Mutating an antibody Fv against Csa5

The target was the type I-A CRISPR-associated protein Csa5, from the TACK group.

Target sequence: MTSREILEEVKKVAKFLGFFTEARIYGPIDKLAKPFTYNDVVSALNDALRQAKVLVETSHEENISGRTLRVIEASRGRKLKAPYIPGSEDLERFLELCSEDLKYAREAALLSFTYAYSYRITPTKEEGGEL

Starting Fv, numbered sequentially along its heavy (H:) and light (L:) chains: VH: EVQLQQSGPELVKPGASVKISCKTSGYNFNNHNIYWVKQSLGKSLEWIGGNDTGDGKITYKQFFKGKATLTVDKSSSTAYMELRSLTSEDSAVYYCARPRALNPYGIKFWGQGTSVTVSS VL: DIVMTQSQKFMSTSVGDRVSVTCKSSQNLNSDLAWYQQKPGQSPKALIYSATSRHSGVPDHFTGSGSGTDFTLTISNVQSADLAEYFCQQTLQLPLTFGGGTKLEIK

Structure prediction before any mutation:
Amino acid sequence: MTSREILEEVKKVAKFLGFFTEARIYGPIDKLAKPFTYNDVVSALNDALRQAKVLVETSHEENISGRTLRVIEASRGRKLKAPYIPGSEDLERFLELCSEDLKYAREAALLSFTYAYSYRITPTKEEGGEL
Amino acid sequence: EVQLQQSGPELVKPGASVKISCKTSGYNFNNHNIYWVKQSLGKSLEWIGGNDTGDGKITYKQFFKGKATLTVDKSSSTAYMELRSLTSEDSAVYYCARPRALNPYGIKFWGQGTSVTVSS
Amino acid sequence: DIVMTQSQKFMSTSVGDRVSVTCKSSQNLNSDLAWYQQKPGQSPKALIYSATSRHSGVPDHFTGSGSGTDFTLTISNVQSADLAEYFCQQTLQLPLTFGGGTKLEIK
Repeated sequence: MTSREILEEVKKVAKFLGFFTEARIYGPIDKLAKPFTYNDVVSALNDALRQAKVLVETSHEENISGRTLRVIEASRGRKLKAPYIPGSEDLERFLELCSEDLKYAREAALLSFTYAYSYRITPTKEEGGEL
Repeated sequence: EVQLQQSGPELVKPGASVKISCKTSGYNFNNHNIYWVKQSLGKSLEWIGGNDTGDGKITYKQFFKGKATLTVDKSSSTAYMELRSLTSEDSAVYYCARPRALNPYGIKFWGQGTSVTVSS
Repeated sequence: DIVMTQSQKFMSTSVGDRVSVTCKSSQNLNSDLAWYQQKPGQSPKALIYSATSRHSGVPDHFTGSGSGTDFTLTISNVQSADLAEYFCQQTLQLPLTFGGGTKLEIK
């Protein structure tokens, strides 16, 4: 794979992990916040995948600002966009990369903070919103 | 690209032993198991056993204990299966296989197979 | 040991037909079931994982369905290249166990 293709795989996983950062669901994230092994990466992604599927199954649709969004209820009554779930082949390719070099898992974990805010649902100016 | 390259066909006499190699490439050998599978003519696929290439744990299906011996050479990323005391019942195609990353019991990659023929 | 059963050993079909290969498990697998294709003279090729998910590069006329103990591989618009033997495998636990296979023949 080219460097550009590798970055895109890492970004997909980073976007996925960003949901758990924003939702304050720490199980998957904690496995990657300390020194970790390849098996820790496999365990973290399997745990994240299992939890995300349950959240999507119990989610509901809302019409927000003229758009239909799939929404989940996070802690303290916060509403978030439903998690982006990579396809199983995307996760398999990412794990093959991590099997060669764990740096890609570290990169995905760091980039996840960049994607965390994308799960916030902010009202439009017409609906009134807080900063 | 993940590849599992097996050693060539074997024609052997009853009572002999054979050692099949499975050279792997395109991934970190220590991160995935290697399984061995038997396919006899007109019969289904039978799992023989597997090496955990990371911790060295070896698991055999009970029927194949004493018949098969599984070893690895981490320096060459190669797995081996030795079959001892061969009989005509051991004539088959033998595969090495590597599982998926997300589920270690589901096979994703198969070697090309090694034909073993036991004849008098 | 989990017993995997493919009740039909042979199936005859024609190009363009829709055919279904069945597989039953002696235990609940949830979705931990794989399908393999083996063309004459070749090694098995992974088709389906997790009961319904196609491996990369597998044509979309292969469809996996079912959960629990009853599983089906459906081949729509059968092509001559689909002449093969099809095996199911439980992916839940060791020892790994396979169905007996179903040979698809073209009339």

Every structure and every effect on binding described here was computed rather than measured.

The first candidate combined H:N31S, H:L102P and L:Y49E, and predicted affinity fell sharply. In the starting design, H:Asn31 lay against target Tyr38 and hydrogen-bonded to Ser99, while L:Tyr49 rested on target Ser88. H:Leu102, in CDR-H3, packed against target Leu91, Glu92 and Leu95 and gave Glu92 a backbone hydrogen bond. Proline has no amide hydrogen to donate, which may have mattered, but the mutant could not be placed reliably on the target and no mutation could be singled out. The starting Fv remained the working design.

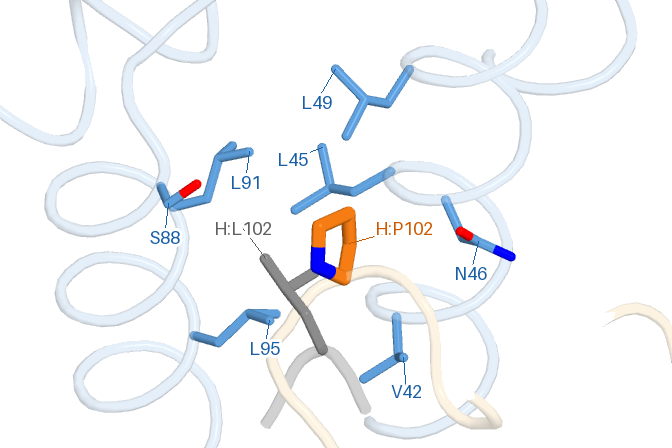
H:L102P near target Leu91 and Leu95, with the old side chain in gray, the new one in orange and target residues in blue. Here and below, any dashes link polar atoms that lie close in one sampled model; the text goes by what most predictions agree on, which may be fewer bonds.

With H:G26V and H:L102V, computed binding went far down. H:Gly26 had only grazed target Glu100. Valine at H:102 kept the backbone amide and the hydrophobic character, but being shorter and branched near the backbone, it may have fitted target Leu91 and Leu95 poorly. The model was too uncertain to show this, and losing a flexible glycine could also have contributed.

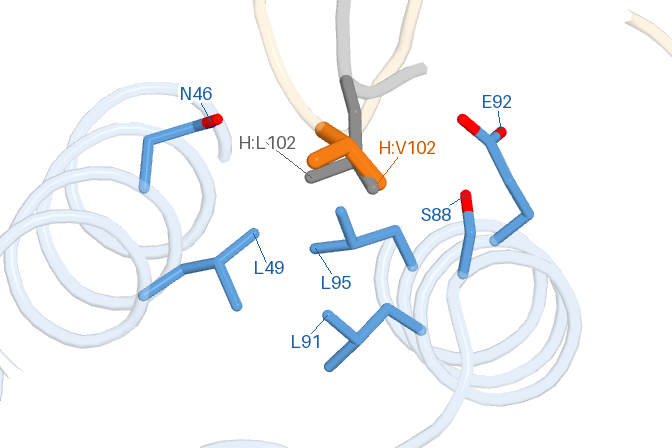
H:L102V beside target Leu91, Glu92 and Leu95.

The combination of H:N28S, H:R100I and L:Y49L was predicted to be very harmful. H:Asn28 had hydrogen-bonded to the backbone of target Ser99, H:Arg100 had formed a salt bridge with target Glu92, and L:Tyr49 had contacted target Ser88. The mutations shortened a polar side chain, removed a charge and took away an aromatic ring, leaving no dependable complex in which to separate their effects.

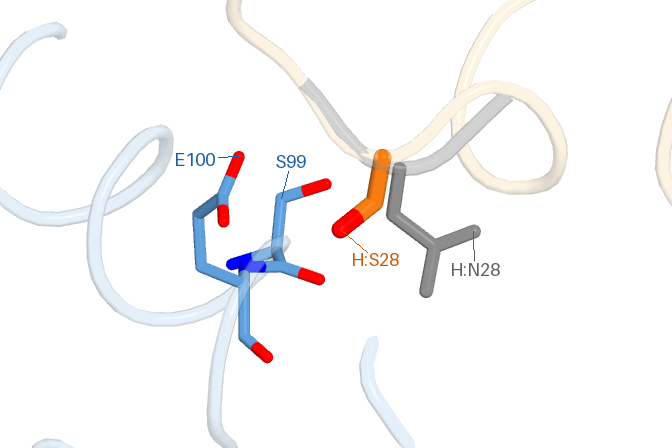
H:N28S overlaid on the working design's pose, near target Ser99 and Glu100.

H:A101Y, L:R54G and L:S56Y came next, and the modelled interface deteriorated badly. H:Ala101 had sat against target Leu95 while its backbone hydrogen-bonded to Glu92. L:Ser56 had leaned on target Glu89, which L:Arg54 scarcely reached. The new contacts could not be established, but large rings may have crowded places where small side chains had fitted.

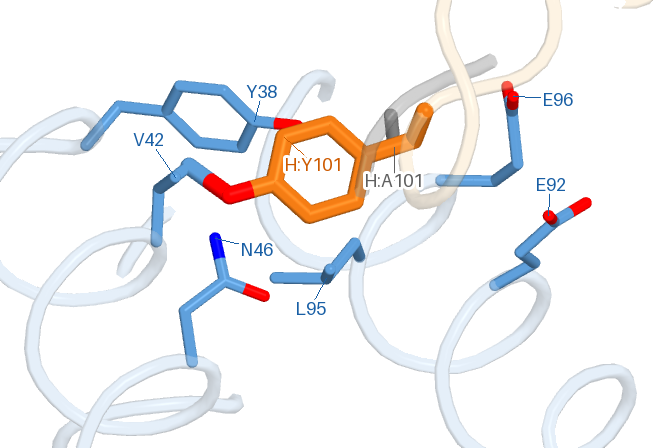
H:A101Y among target Tyr38, Val42, Glu92 and Leu95.

When H:A101Y was paired with L:D32Y, predicted affinity again fell steeply, and no trustworthy binding mode emerged. L:Asp32 had made no consistent contact with the target. Suspicion therefore rested on the shared tyrosine, which may have been too bulky to let the loop approach target Glu92 and Leu95, although it was never tested alone.

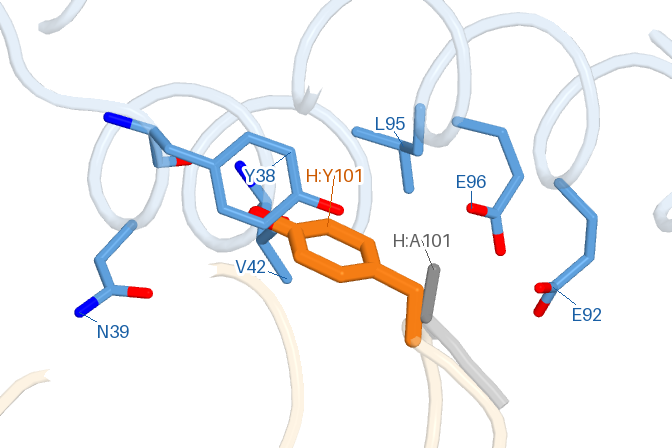
H:A101Y overlaid on the working design's pose, near target Tyr38, Glu92 and Leu95.

The candidate carrying H:R100A and L:H55D was predicted to be helpful and became the working design. The salt bridge from H:Arg100 to target Glu92 gave way to a marginal alanine contact. L:His55 had brushed target Glu89, whereas the aspartate made no lasting contact. These losses did not explain the gain, but they suggested that this salt bridge was dispensable. In general, an ion pair may not repay the cost of desolvating and immobilizing a long side chain.

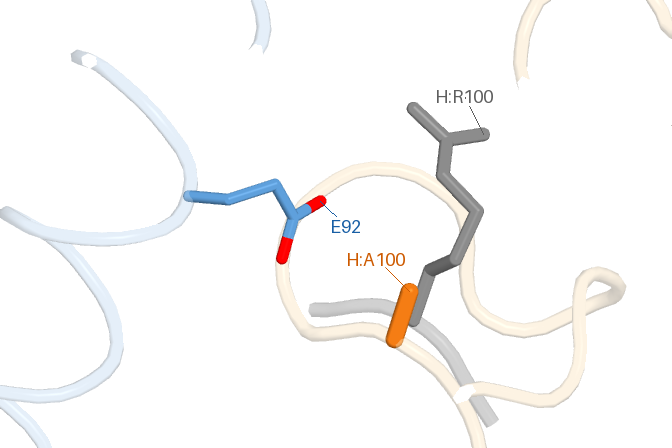
H:R100A next to target Glu92.

Adding H:N30T and H:D55N made computed binding go down, so neither was kept. Neither position engaged the target consistently before or after mutation, and the contacts offered no explanation. An indirect effect on the shape of CDR-H1 or CDR-H2 was one possibility.

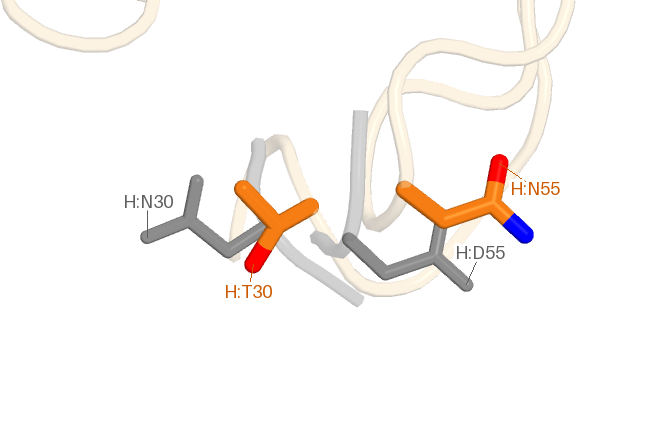
H:N30T and H:D55N, with no target residue close enough to draw.

H:N31V together with H:R98K produced a large fall in predicted affinity and left the binding geometry unresolved. Valine could in principle still pack against target Tyr38, but its side chain could not reproduce the hydrogen bonds from H:Asn31 to the backbone and side chain of target Ser99. H:Arg98 had formed a salt bridge with target Glu96. Lysine preserved the charge but lacked arginine's reach and broad hydrogen-bonding group, so either mutation could have been responsible.

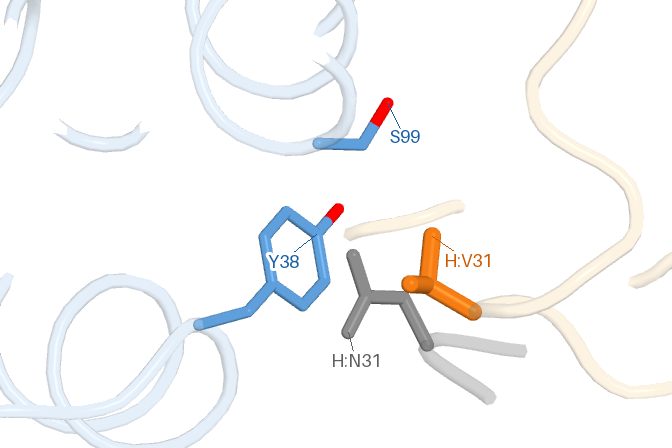
H:N31V beside target Tyr38 and Ser99.

The next candidate introduced H:T53P, L:S31N and the reversion L:D55H, and the modelled interface improved greatly. None of these positions held a steady target contact before or after, but contacts shifted elsewhere. The backbone of H:Asn28 gained a hydrogen bond to target Glu100. H:Lys108 gained packing and a salt bridge with target Glu92, while H:Leu102 stopped packing against that glutamate. Proline may have stiffened CDR-H2 and influenced neighboring loops, although no single mutation could be credited. All three entered the working design, alongside H:R100A.

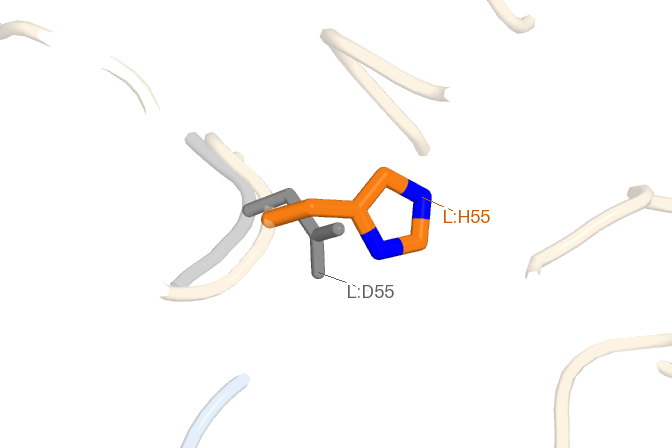
L:D55H, with no target residue near enough to show.

Against this new working design, H:G26R, H:Y27P and L:Y49L were predicted to be strongly harmful, with no credible placement on the target. H:Gly26 and H:Tyr27 had only skimmed target Glu100, so replacing them may have mattered mainly by distorting CDR-H1. L:Tyr49 had packed against target Ser88 and by now also hydrogen-bonded to the backbone of Glu89, which a leucine side chain could not do.

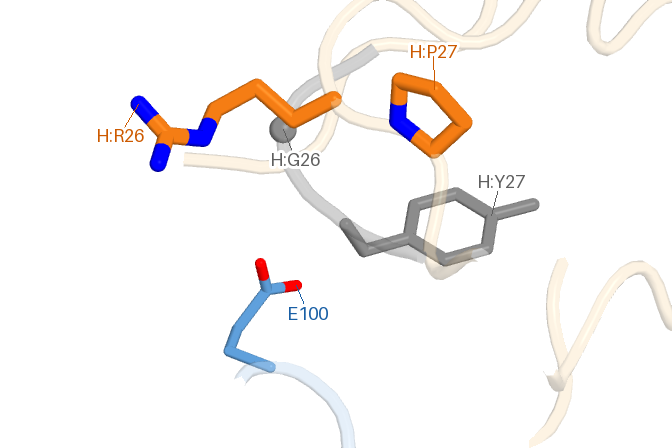
H:G26R and H:Y27P overlaid on the working design's pose, near target Glu100.

Computed binding went down sharply with H:G26A, H:Y27S and H:R98D. The first two altered residues at the fringe of target Glu100, while the third replaced the positive partner of target Glu96 with a negative charge. Repulsion was a plausible contributor, though the mutant complex was too poorly defined to confirm it.

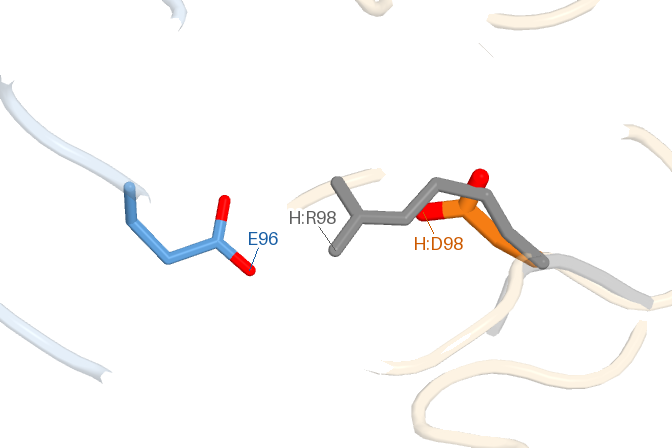
H:R98D overlaid on the working design's pose, beside target Glu96.

For H:G26Y with H:R98S, the modelled interface deteriorated severely and its contacts became uncertain. Serine was short and uncharged, so it could not replace the salt bridge from H:Arg98 to target Glu96. Tyrosine also added bulk where glycine had only just reached target Glu100.

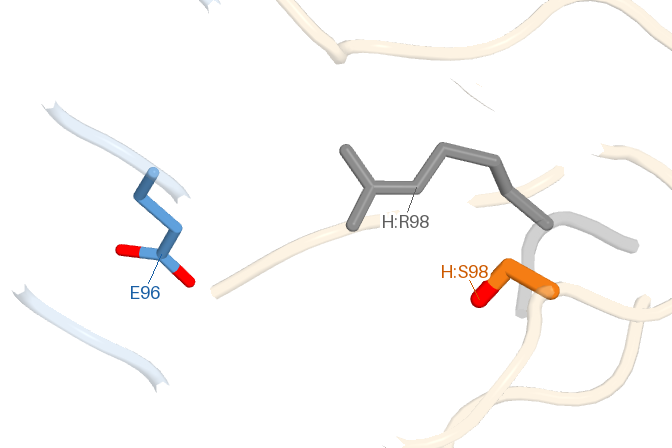
H:R98S next to target Glu96.

Another candidate paired H:L102N with H:K108Y, and predicted affinity fell far below that of the working design. H:Leu102 had nestled against target Leu91 and Leu95, with backbone hydrogen bonds to Asn46 and Glu92. H:Lys108 had formed salt bridges with target Glu92 and Glu96. No reliable arrangement was found, but the chemistry suggested a double mismatch: a polar amide facing leucines, and a neutral ring replacing the positive charge between glutamates.

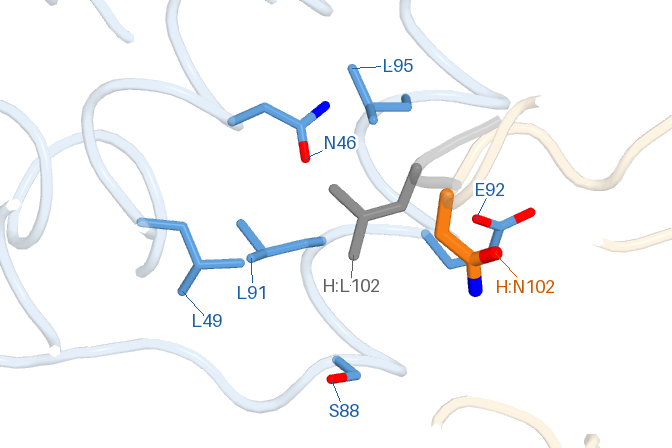
H:L102N overlaid on the working design's pose, among target Asn46, Leu91, Glu92 and Leu95.

H:G26S with H:R98S was predicted to be highly harmful and gave no well-defined complex. Even with a small replacement for the glycine near target Glu100, the salt bridge to target Glu96 was necessarily forfeited. Every candidate that replaced H:Arg98 fared much worse, which suggested a need for arginine, although each also carried a CDR-H1 mutation.

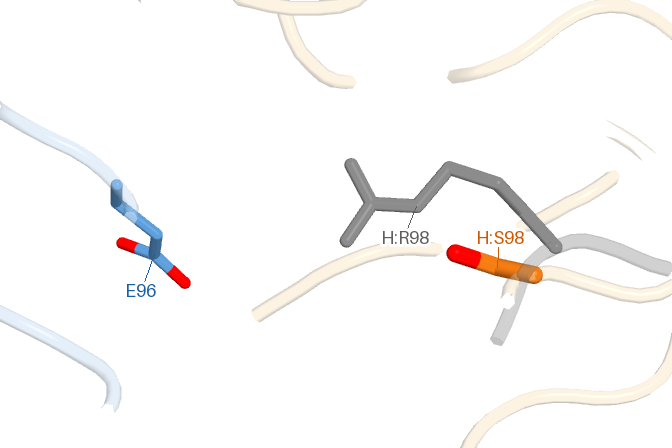
H:R98S shown with target Glu96.

The best design overall carried H:T53P, H:R100A and L:S31N, and its computed binding was far better than that of the starting Fv.

Final sequence: VH: EVQLQQSGPELVKPGASVKISCKTSGYNFNNHNIYWVKQSLGKSLEWIGGNDPGDGKITYKQFFKGKATLTVDKSSSTAYMELRSLTSEDSAVYYCARPAALNPYGIKFWGQGTSVTVSS VL: DIVMTQSQKFMSTSVGDRVSVTCKSSQNLNNDLAWYQQKPGQSPKALIYSATSRHSGVPDHFTGSGSGTDFTLTISNVQSADLAEYFCQQTLQLPLTFGGGTKLEIK

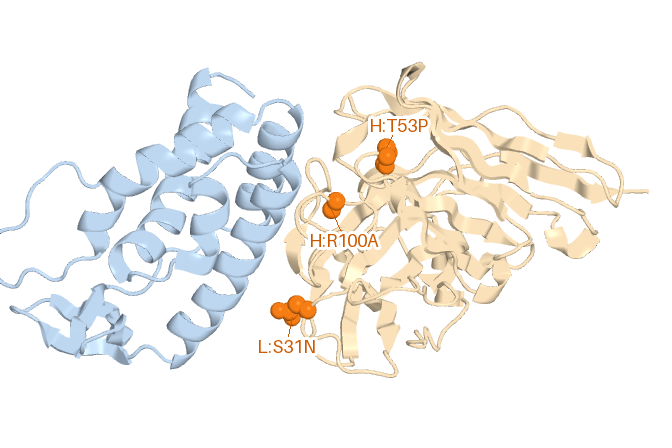
The whole final complex, with the target in pale blue, the binder in pale orange and side chains that differ from the start as orange spheres.

The final interface was modelled with confidence on a helical target surface that mixed glutamates with hydrophobic residues. In CDR-H3, the predictions favored positive charges at H:Arg98, facing target Glu96, and H:Lys108, facing Glu92 and Glu96. They also favored a small H:Ala101 against target Leu95 and a hydrophobic H:Leu102 against Leu91 and Leu95, with both backbones free to hydrogen-bond. Around this core, they favored side chains able to both pack and hydrogen-bond: H:Asn31 and H:His32 at target Tyr38 and Ser99, and L:Tyr49 at target Ser88 and Glu89. The backbone of H:Asn28 engaged target Glu100, and no positive charge was needed at H:100.

Because mutations always came in groups, the warnings remained inferences. The predictions argued against adding bulk at H:101, putting a shorter or polar residue at H:102, replacing H:Arg98 or H:Lys108, losing the hydrogen-bonding groups of H:Asn31 or L:Tyr49, and disturbing H:Gly26.